# An antibody Fv against an actinomycete carrier domain protein

The target is a carrier domain-containing protein from Actinomycetes, and the sequence may represent just one domain. The site spans helices and loops, mixing acidic side chains with exposed hydrophobic ones.

Target sequence: MPDATLTAELKDYLESEALIRFGEEITEDTDLFKAGVLDSFGYIALMNHLHERYGVELGEELLDSVRVSLRAIVELVEASAVPSAAHGEDGR

Starting Fv: VH: QVQLQQPGAELVKPGASVKLSCKASGYTFTKNTMHWVKQRPGRGLEWIGRINPYSGLAKYNEKFKSKATLTVDKPSSTAYMQLSSLTSEDSAVYYCARDPEDLKDLVEYWGQGTTLTVSS VL: QAVVTQESALTTSPGETVTLTCRSSTGAVTIFNLPNWVQEKPDHLFTGLIGGTSNRAPGVPARFSGSLIGDKAALTITGAQTEDEAIYFCALLYGTYLVFGGGTKLTVL

Backbone model:
């Protein structure tokens, strides 16, 4: 499905900015924060990136315990995207 | 419990390089990012950068990109910071500090600091 | 480059309430700057006090509280004690880098 582009973009961001290496031990479903591969700075920077790049709303609940895996982040972006009408892009 | 052990002092000459150590114990070394911080008297604290001990990858404050190199040795649970081309401006106390496991728990674990003196 | 500004020194008395502030050169401080407060006592003894704006670290006395007041992060000590005499640093997150303030020397007379 077309959302492979979003997954690839977010994977690239996590590897470059959160200093993560996806592979055998760190997968799409690994909770990056609880596994210790994503620190507090990386998490907040990720949330700001999602807001600026994809329009994800930032709320205080994002500072509570949140599952942070590549798959969960993709789902968050997809769920936060206003279906096509709001951002003028192909929402998917 | 969690401890970050640093040597108390280092004395080096201008132009040299030094490698400062931070030995971690009391937790799984690869689970938490390690930060390095510089303190000069009256100048406050400066964040140098951080390293992910799992991947060995580091991010730096732009001011320190050409000065500092962060590395880890997983078997010994030790983080290192190498400082190059030392000048008197590099005389300071240098701390390692562990990132928290929870966003609501702040950096609770600091090393004792290494006092670096650059003197001819 | 972002600059984080704190009062250089404040004086209070035992039992009084004192508030230390932390200002950002880029605008209002928000929870996403992840305001942090660290106490330095003699012999370079650092203790984390407050993270994520208002969250007290384990073992930190309840008289310490963190908040956002106006455009600034704030550390309030309600009922200051003589052992609270120390230097207090705030730190703010900007993107992927952290910036410390210059520190506030708190004197408790």
């Amino acid at each position: 499905m077309p959302d492979a582009t979003l997954t690839a973009e977010l994977k690239d961001y996590l590897e470059s900015e959160a200093l993560i290496r996806f592979g055998e031990e760190i997968t799409e479903d690994t909770d990056l924060f609880k596994a210790g591969v994503l620190d507090s700075f990386g998490y907040i920077a990720l949330m700001n990136h999602l807001h600026e790049r994809y329009g994800v709303e930032l709320g205080e609940e994002l500072l509570d315990s949140v599952r942070v895996s590549l798959r969960a982040i993709v789902e968050l972006v997809e769920a936060s995207a206003v279906p096509s009408a709001a951002h003028g892009e192909d929402g998917r | 419990q969690v401890q970050l052990q640093q040597p108390g002092a280092e004395l080096v000459k201008p132009g040299a390089s030094v490698k400062l150590s931070c030995k971690a114990s009391g937790y799984t070394f690869t689970k938490n990012t390690m930060h390095w911080v510089k303190q000069r008297p009256g100048r406050g604290l400066e964040w140098i950068g951080r390293i992910n001990p799992y991947s060995g990858l580091a991010k730096y404050n732009e001011k320190f990109k050409s000065k500092a190199t962060l590395t880890v040795d997983k078997p010994s649970s030790t983080a290192y910071m190498q400082l190059s081309s030392l000048t008197s401006e590099d005389s300071a106390v240098y701390y390692c500090a562990r990132d928290p496991e929870d966003l609501k728990d702040l950096v609770e674990y600091w090393g004792q600091g290494t006092t670096l003196t650059v003197s001819s | 480059q972002a600059v984080v500004t704190q009062e250089s020194a404040l004086t209070t008395s035992p039992g009084e309430t004192v508030t230390l502030t932390c200002r950002s050169s880029t605008g209002a401080v928000t929870i996403f700057n992840l305001p942090n407060w660290v106490q330095e006592k003699p012999d370079h003894l650092f203790t984390g006090l407050i993270g994520g704006t208002s969250n007290r670290a384990p073992g930190v006395p309840a008289r310490f509280s963190g908040s956002l007041i106006g455009d600034k992060a704030a550390l309030t000590i309600t009922g200051a004690q003589t052992e609270d005499e120390a230097i207090y640093f705030c730190a703010l997150l900007y993107g992927t880098y952290l910036v410390f303030g210059g520190g506030t020397k708190l004197t408790v007379l």

All structures and binding effects here are computed, not measured. H: and L: mark the binder's heavy and light chains, and unprefixed residues are the target's. Numbering is sequential along each chain and follows no antibody scheme.

## CDR-H2 and the surrounding loops

The first candidate combines H:N52→Q in CDR-H2 with L:F32→L in CDR-L1, and its predicted hold is neither firmer nor looser than the start's. One replacement lengthens an amide and the other removes an aromatic ring. Neither design is placed reliably on the target, and the start remains the working design.

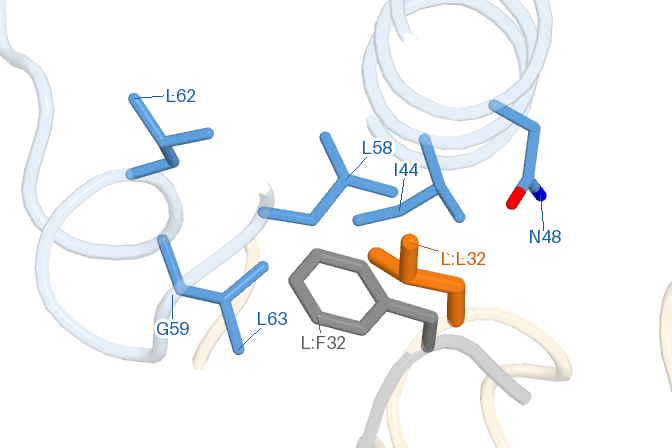
L:F32→L near I44, N48 and L58, with the old side chain gray, the new one orange and target residues blue. In every panel, a dashed line is a polar contact in that particular model; the text goes by what most predictions agree on, which may be fewer bonds.

Should H:Y54→D and L:F32→V be made, recognition is expected to deteriorate. Two aromatic rings give way to an acid and a small branched group. Lost hydrophobic surface could matter, but there are no dependable contacts to check.

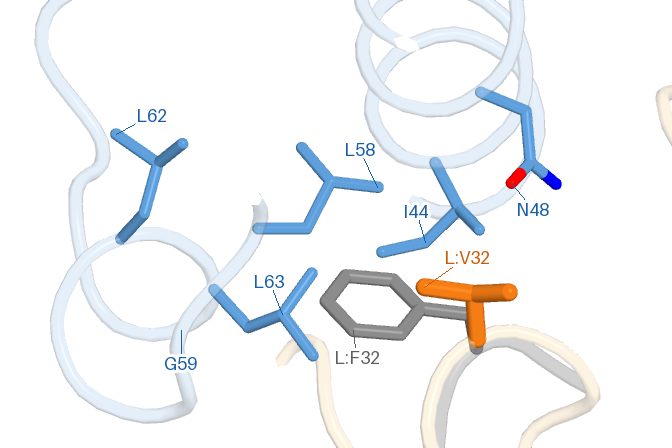
L:F32→V beside target residues I44, N48, L58 and L62.

For H:Y54→W with L:L93→F in CDR-L3, the computed annotation is affinity-reducing. Both side chains grow, but the binding geometry stays uncertain and neither can be blamed alone.

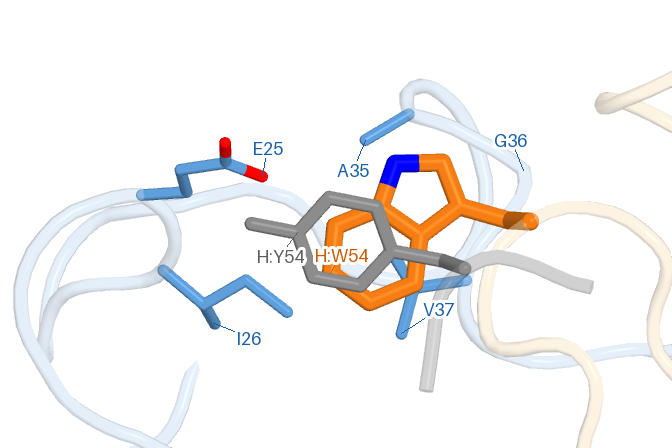
H:Y54→W with target residues E25, I26 and V37.

The candidate carrying H:Y54→S and H:D102→Y is classified in the model as affinity-neutral. The serine only grazes V37, while the new CDR-H3 tyrosine brushes F33 and S40. Such marginal contacts seem to offer little, and the pair is not kept.

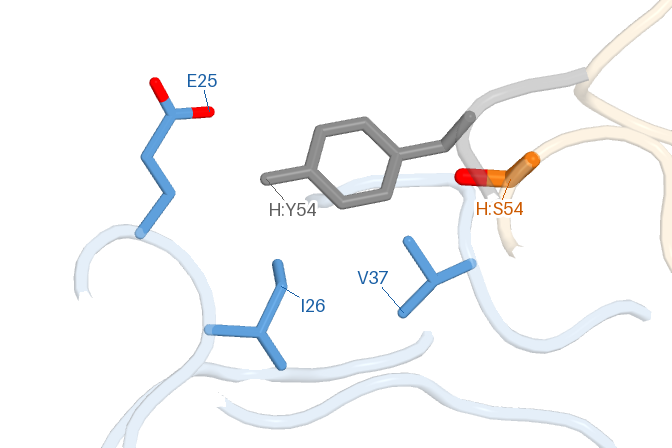
H:Y54→S near target residues E25, I26 and V37.

## CDR-H1 and CDR-L1

Were the binder to take on H:K31→R and L:F32→Y, the predicted result would be improved binding. A credible pose now appears, with H:R31 of CDR-H1 resting against G36. L:Y32 lies against N48, H51 and L58, hydrogen-bonding to H51 and, through its backbone, to N48. Either replacement could be responsible, and both enter the working design.

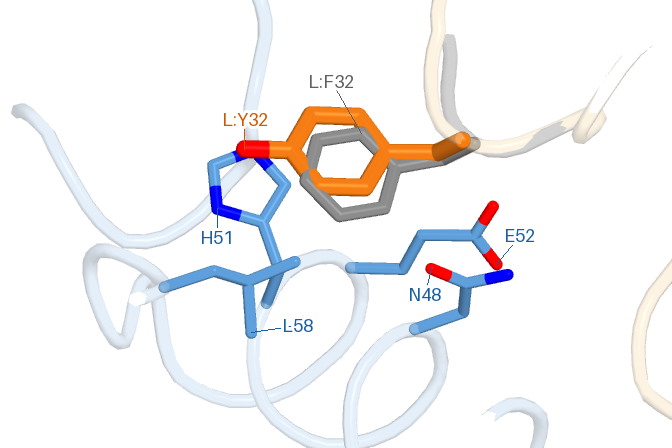
L:F32→Y in superimposed designs, near target residues N48, H51 and L58.

With H:N32→D and H:T33→N, modelled binding worsens sharply. In the working design, H:T33 hydrogen-bonds to D39 through both backbone and side chain and touches F41, while H:N32 skims D39 and S40. The candidate has no reliable placement. An acid beside D39 may repel it, and asparagine may fit the hydrogen bonds less well than a hydroxyl does.

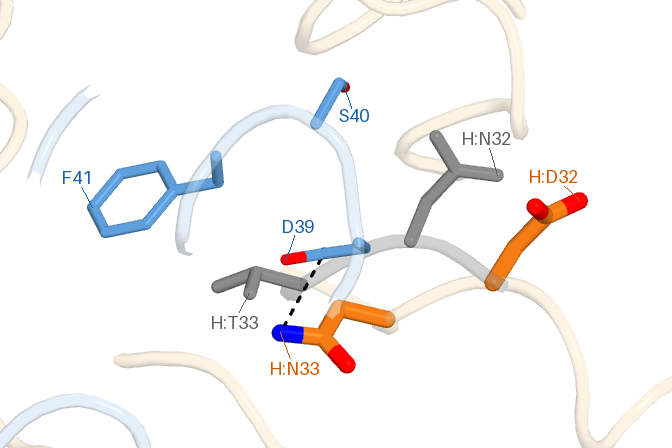
H:N32→D and H:T33→N beside target residues D39, S40 and F41.

## Around target residues E17, G36 and F41

Judged against the working design, the candidate with H:R50→K and H:D99→W has about the same predicted hold. The CDR-H2 lysine keeps arginine's bond to the E17 backbone and its F41 contact, and also reaches L19. The CDR-H3 tryptophan stays against F41 and removes a negative charge near D39, but gives up a bond to the F41 backbone.

Elsewhere, H:N52 gains a bond to the A18 backbone, and L:L98 meets F41 as H:T33 leaves it. The gains and losses may cancel, and neither replacement is retained.

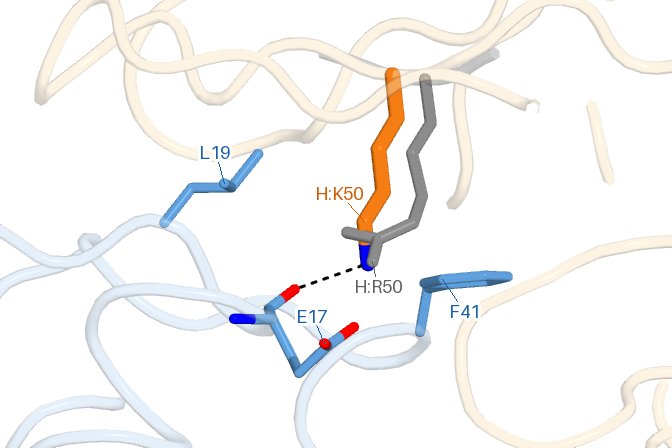
H:R50→K among target residues E17, L19 and F41.

Should H:K59→R be made, recognition is predicted to deteriorate. This CDR-H2 lysine forms a salt bridge with E17 and leans on L19, whereas the arginine candidate has no settled pose. Because the charge is preserved, the shape of the side chain probably matters.

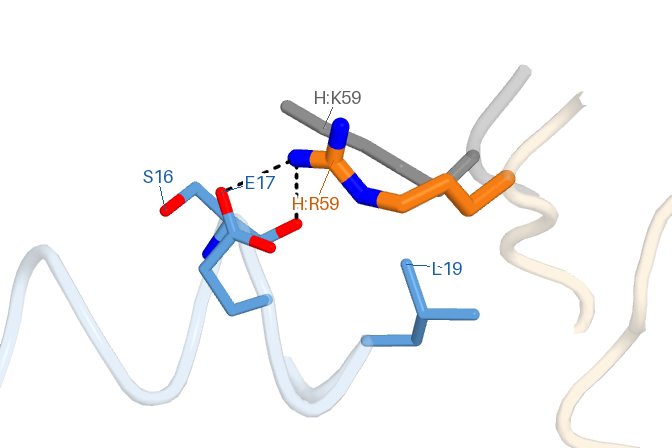
H:K59→R beside target residues S16, E17 and L19.

The computed annotation for H:R31→N is affinity-reducing. Arginine lies against G36, and with asparagine the complex becomes uncertain. The shorter, neutral side chain may fail to reach this target loop, so arginine stays.

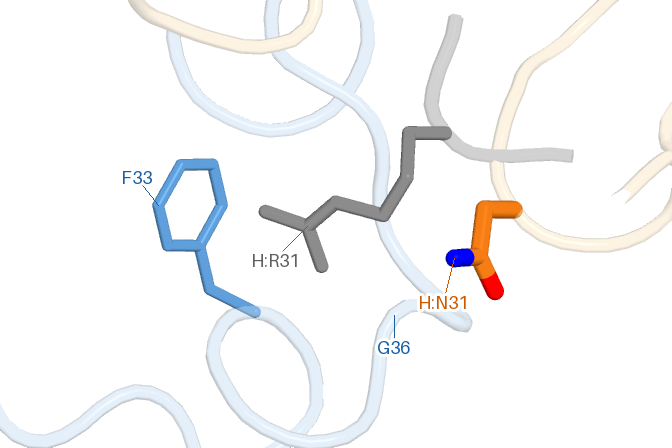
H:R31→N near target residues F33 and G36.

The pairing of H:K104→I with L:T96→Y is predicted to fall in the affinity-reducing class. H:K104 of CDR-H3 hardly reaches I44, but L:T96 of CDR-L3 sits against Y13 and E17 and hydrogen-bonds to E17. The new contacts cannot be assigned. A bulky ring in threonine's place is a plausible cause, though it is not tested alone.

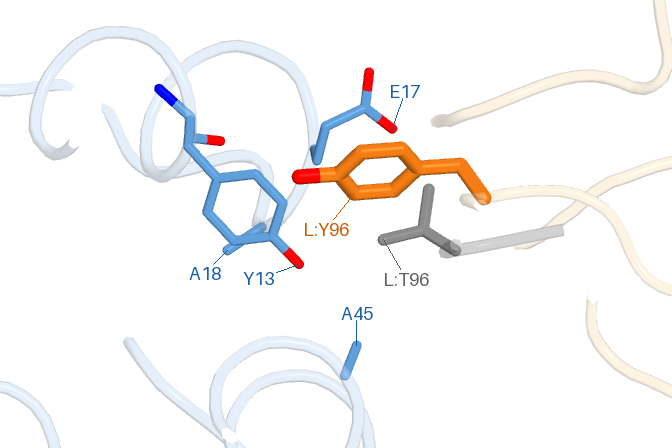
L:T96→Y in superimposed designs, with target residues Y13, E17, A18 and A45.

Were the binder to take on H:L106→V, a loss of binding would be expected. This CDR-H3 leucine presses against F41, and the valine candidate lacks a trustworthy pose. Valine is also hydrophobic, but is perhaps too short to reach the ring.

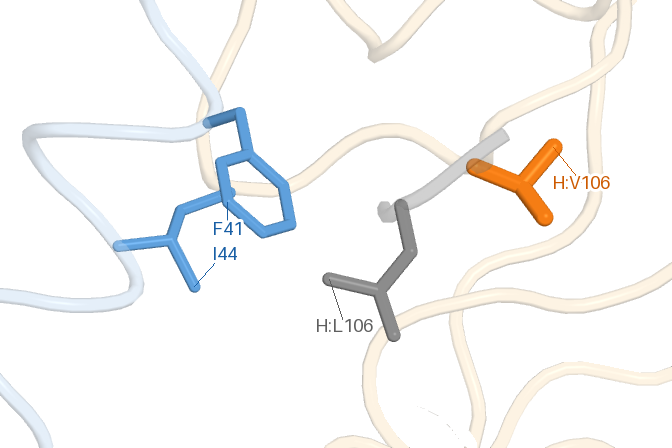
L106→V on the heavy chain, in superimposed designs, beside target residues F41 and I44.

For H:D99→N together with L:L93→F, the computed consequence is that binding improves. Asparagine keeps the F41 contact and removes the like charge near D39, although the bond to the F41 backbone goes. L:F93 retains leucine's contact with F41 and adds A45, while H:T33 loses touch with F41.

Charge relief and aromatic packing are both plausible contributors. Neither guarantees a gain, since earlier pairs containing H:D99→W or L:L93→F bring none. Both replacements join the working design.

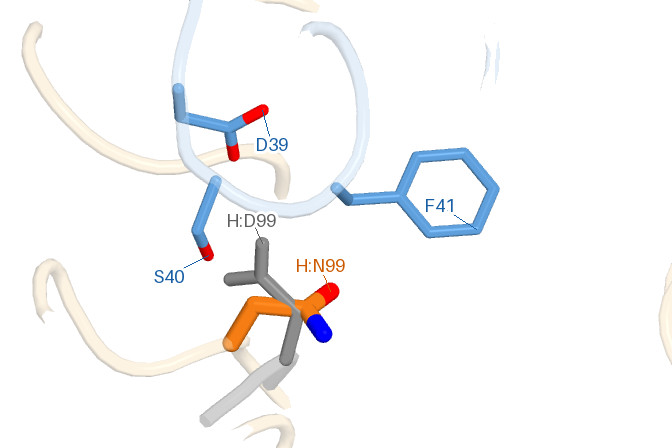
H:D99→N beside target residues D39, S40 and F41.

## Around target residues L19, D39 and I44

Judged against the updated working design, the candidate with H:T33→S and H:L57→Q has a far looser predicted hold. Serine preserves the hydrogen bonds to D39. In CDR-H2, leucine lies across L19 and R21, whereas glutamine meets only L19. H:R31 also loses a bond to the K34 backbone, though H:K59 gains packing against E17. The contacts point toward the loss of leucine's nonpolar surface as the likelier cause.

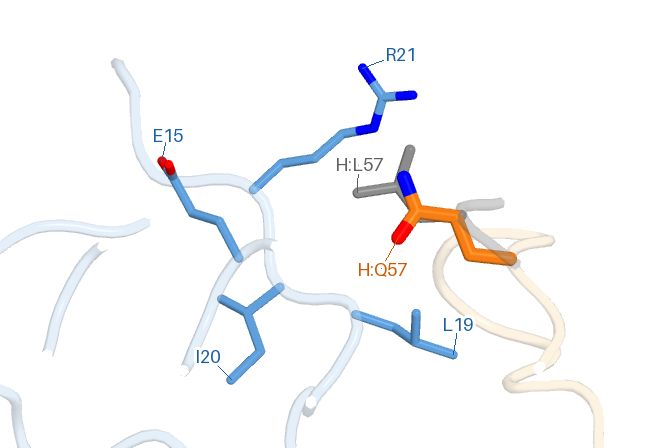
H:L57→Q near target residues L19, I20 and R21.

Should L:Y32→F be made, recognition is expected to improve. The hydrogen bonds to H51 and N48 disappear, and the ring leaves H51 for I44 and L58 while staying against N48. H:R50 also picks up L19. A ring without a hydroxyl seems to suit this largely hydrophobic patch. The replacement is kept, restoring the starting residue and suggesting, without proving, that H:K31→R drives the earlier joint gain.

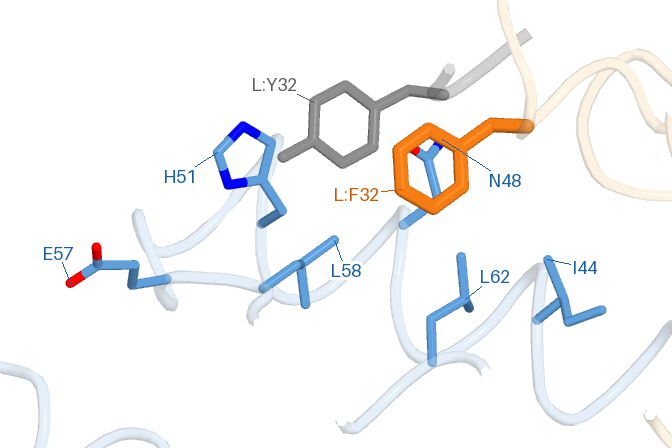
L:Y32→F among target residues I44, N48, H51 and L58.

For H:L103→Q with L:L34→F, the predicted annotation is strongly affinity-reducing. H:L103 of CDR-H3 nestles among F33, S40, Y43, I44 and L63, and L:L34 of CDR-L1 covers F41 and I44. No convincing pose remains after the replacements. Glutamine may put a polar group in a mostly greasy hollow, and phenylalanine may crowd its neighbours, but the effects cannot be separated.

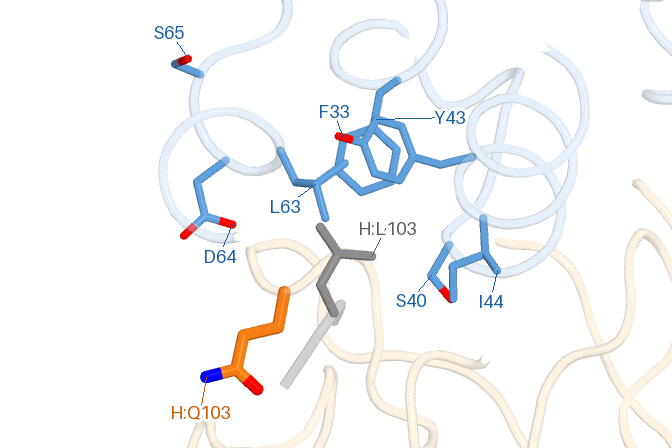
H:L103→Q among target residues F33, S40, Y43, I44 and L63.

The candidate carrying H:T33→S and H:E108→L is classified in the model as affinity-enhancing, and both replacements are kept. Serine again holds the bonds to D39, and the CDR-H3 leucine contacts F41 as glutamate does. H:L103 loses its packing with F33, and L:T96 its packing with E17, so contacts alone do not explain the gain.

A nonpolar neighbour may suit F41 better than an acid does. Serine's presence here also suggests that H:L57→Q accounts for the earlier steep loss.

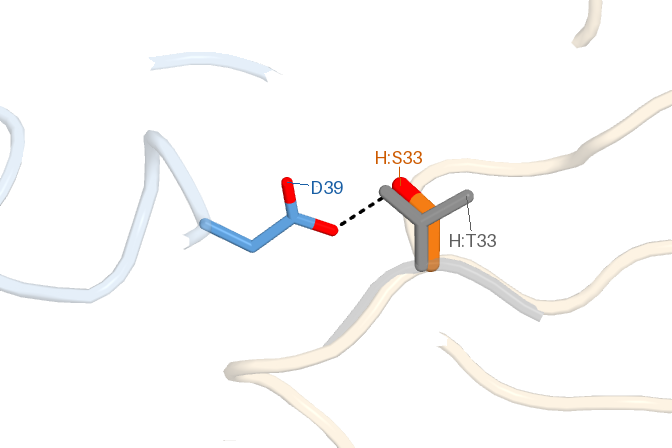
H:T33→S beside target residue D39.

## The whole interface

The best design overall carries H:K31→R, H:T33→S, H:D99→N, H:E108→L and L:L93→F. It is predicted to bind far better than the start, with a confidently modelled interface.

Final Fv: VH: QVQLQQPGAELVKPGASVKLSCKASGYTFTRNSMHWVKQRPGRGLEWIGRINPYSGLAKYNEKFKSKATLTVDKPSSTAYMQLSSLTSEDSAVYYCARNPEDLKDLVLYWGQGTTLTVSS VL: QAVVTQESALTTSPGETVTLTCRSSTGAVTIFNLPNWVQEKPDHLFTGLIGGTSNRAPGVPARFSGSLIGDKAALTITGAQTEDEAIYFCALFYGTYLVFGGGTKLTVL

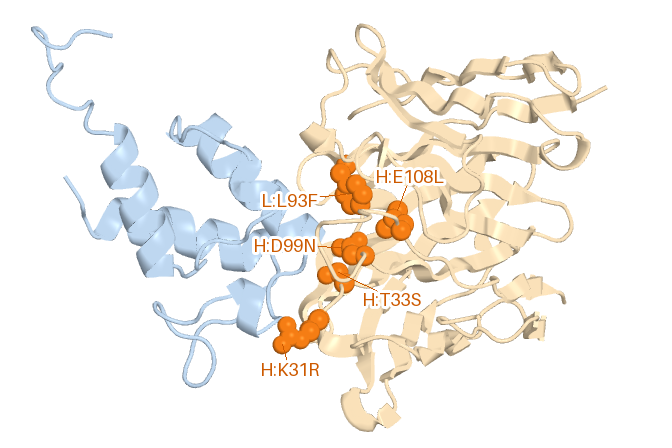
The final complex, with the target pale blue, the binder pale orange and side chains that differ from the start as orange spheres.

The predictions favor a hydrophobic enclosure for F41 and I44, built from H:P100, H:L103, H:L106, H:L108, L:L34 and L:F93, with L:F32 extending it toward L58 and L62. Beside it, they favor small, neutral hydrogen-bond partners for D39, supplied by H:S33 and H:N99.

At the edges, they favor a long arginine at H:31 reaching K34 and G36, leucine at H:57 across L19 and R21, and lysine at H:59 pairing with E17. The small L:T96 also hydrogen-bonds to E17. H:R50, H:N52 and H:S55 bond to the target's backbone, and H:Y54 meets E25, I26 and V37, though none of these is tested alone.

The predictions argue against shortening H:R31 or H:L106, exchanging H:K59 for arginine, or adding a hydroxyl to L:F32. Less certainly, because the evidence comes from paired replacements, they discourage acids near D39, polar substitutes for H:L57 or H:L103, and bulky rings at L:34 or L:96.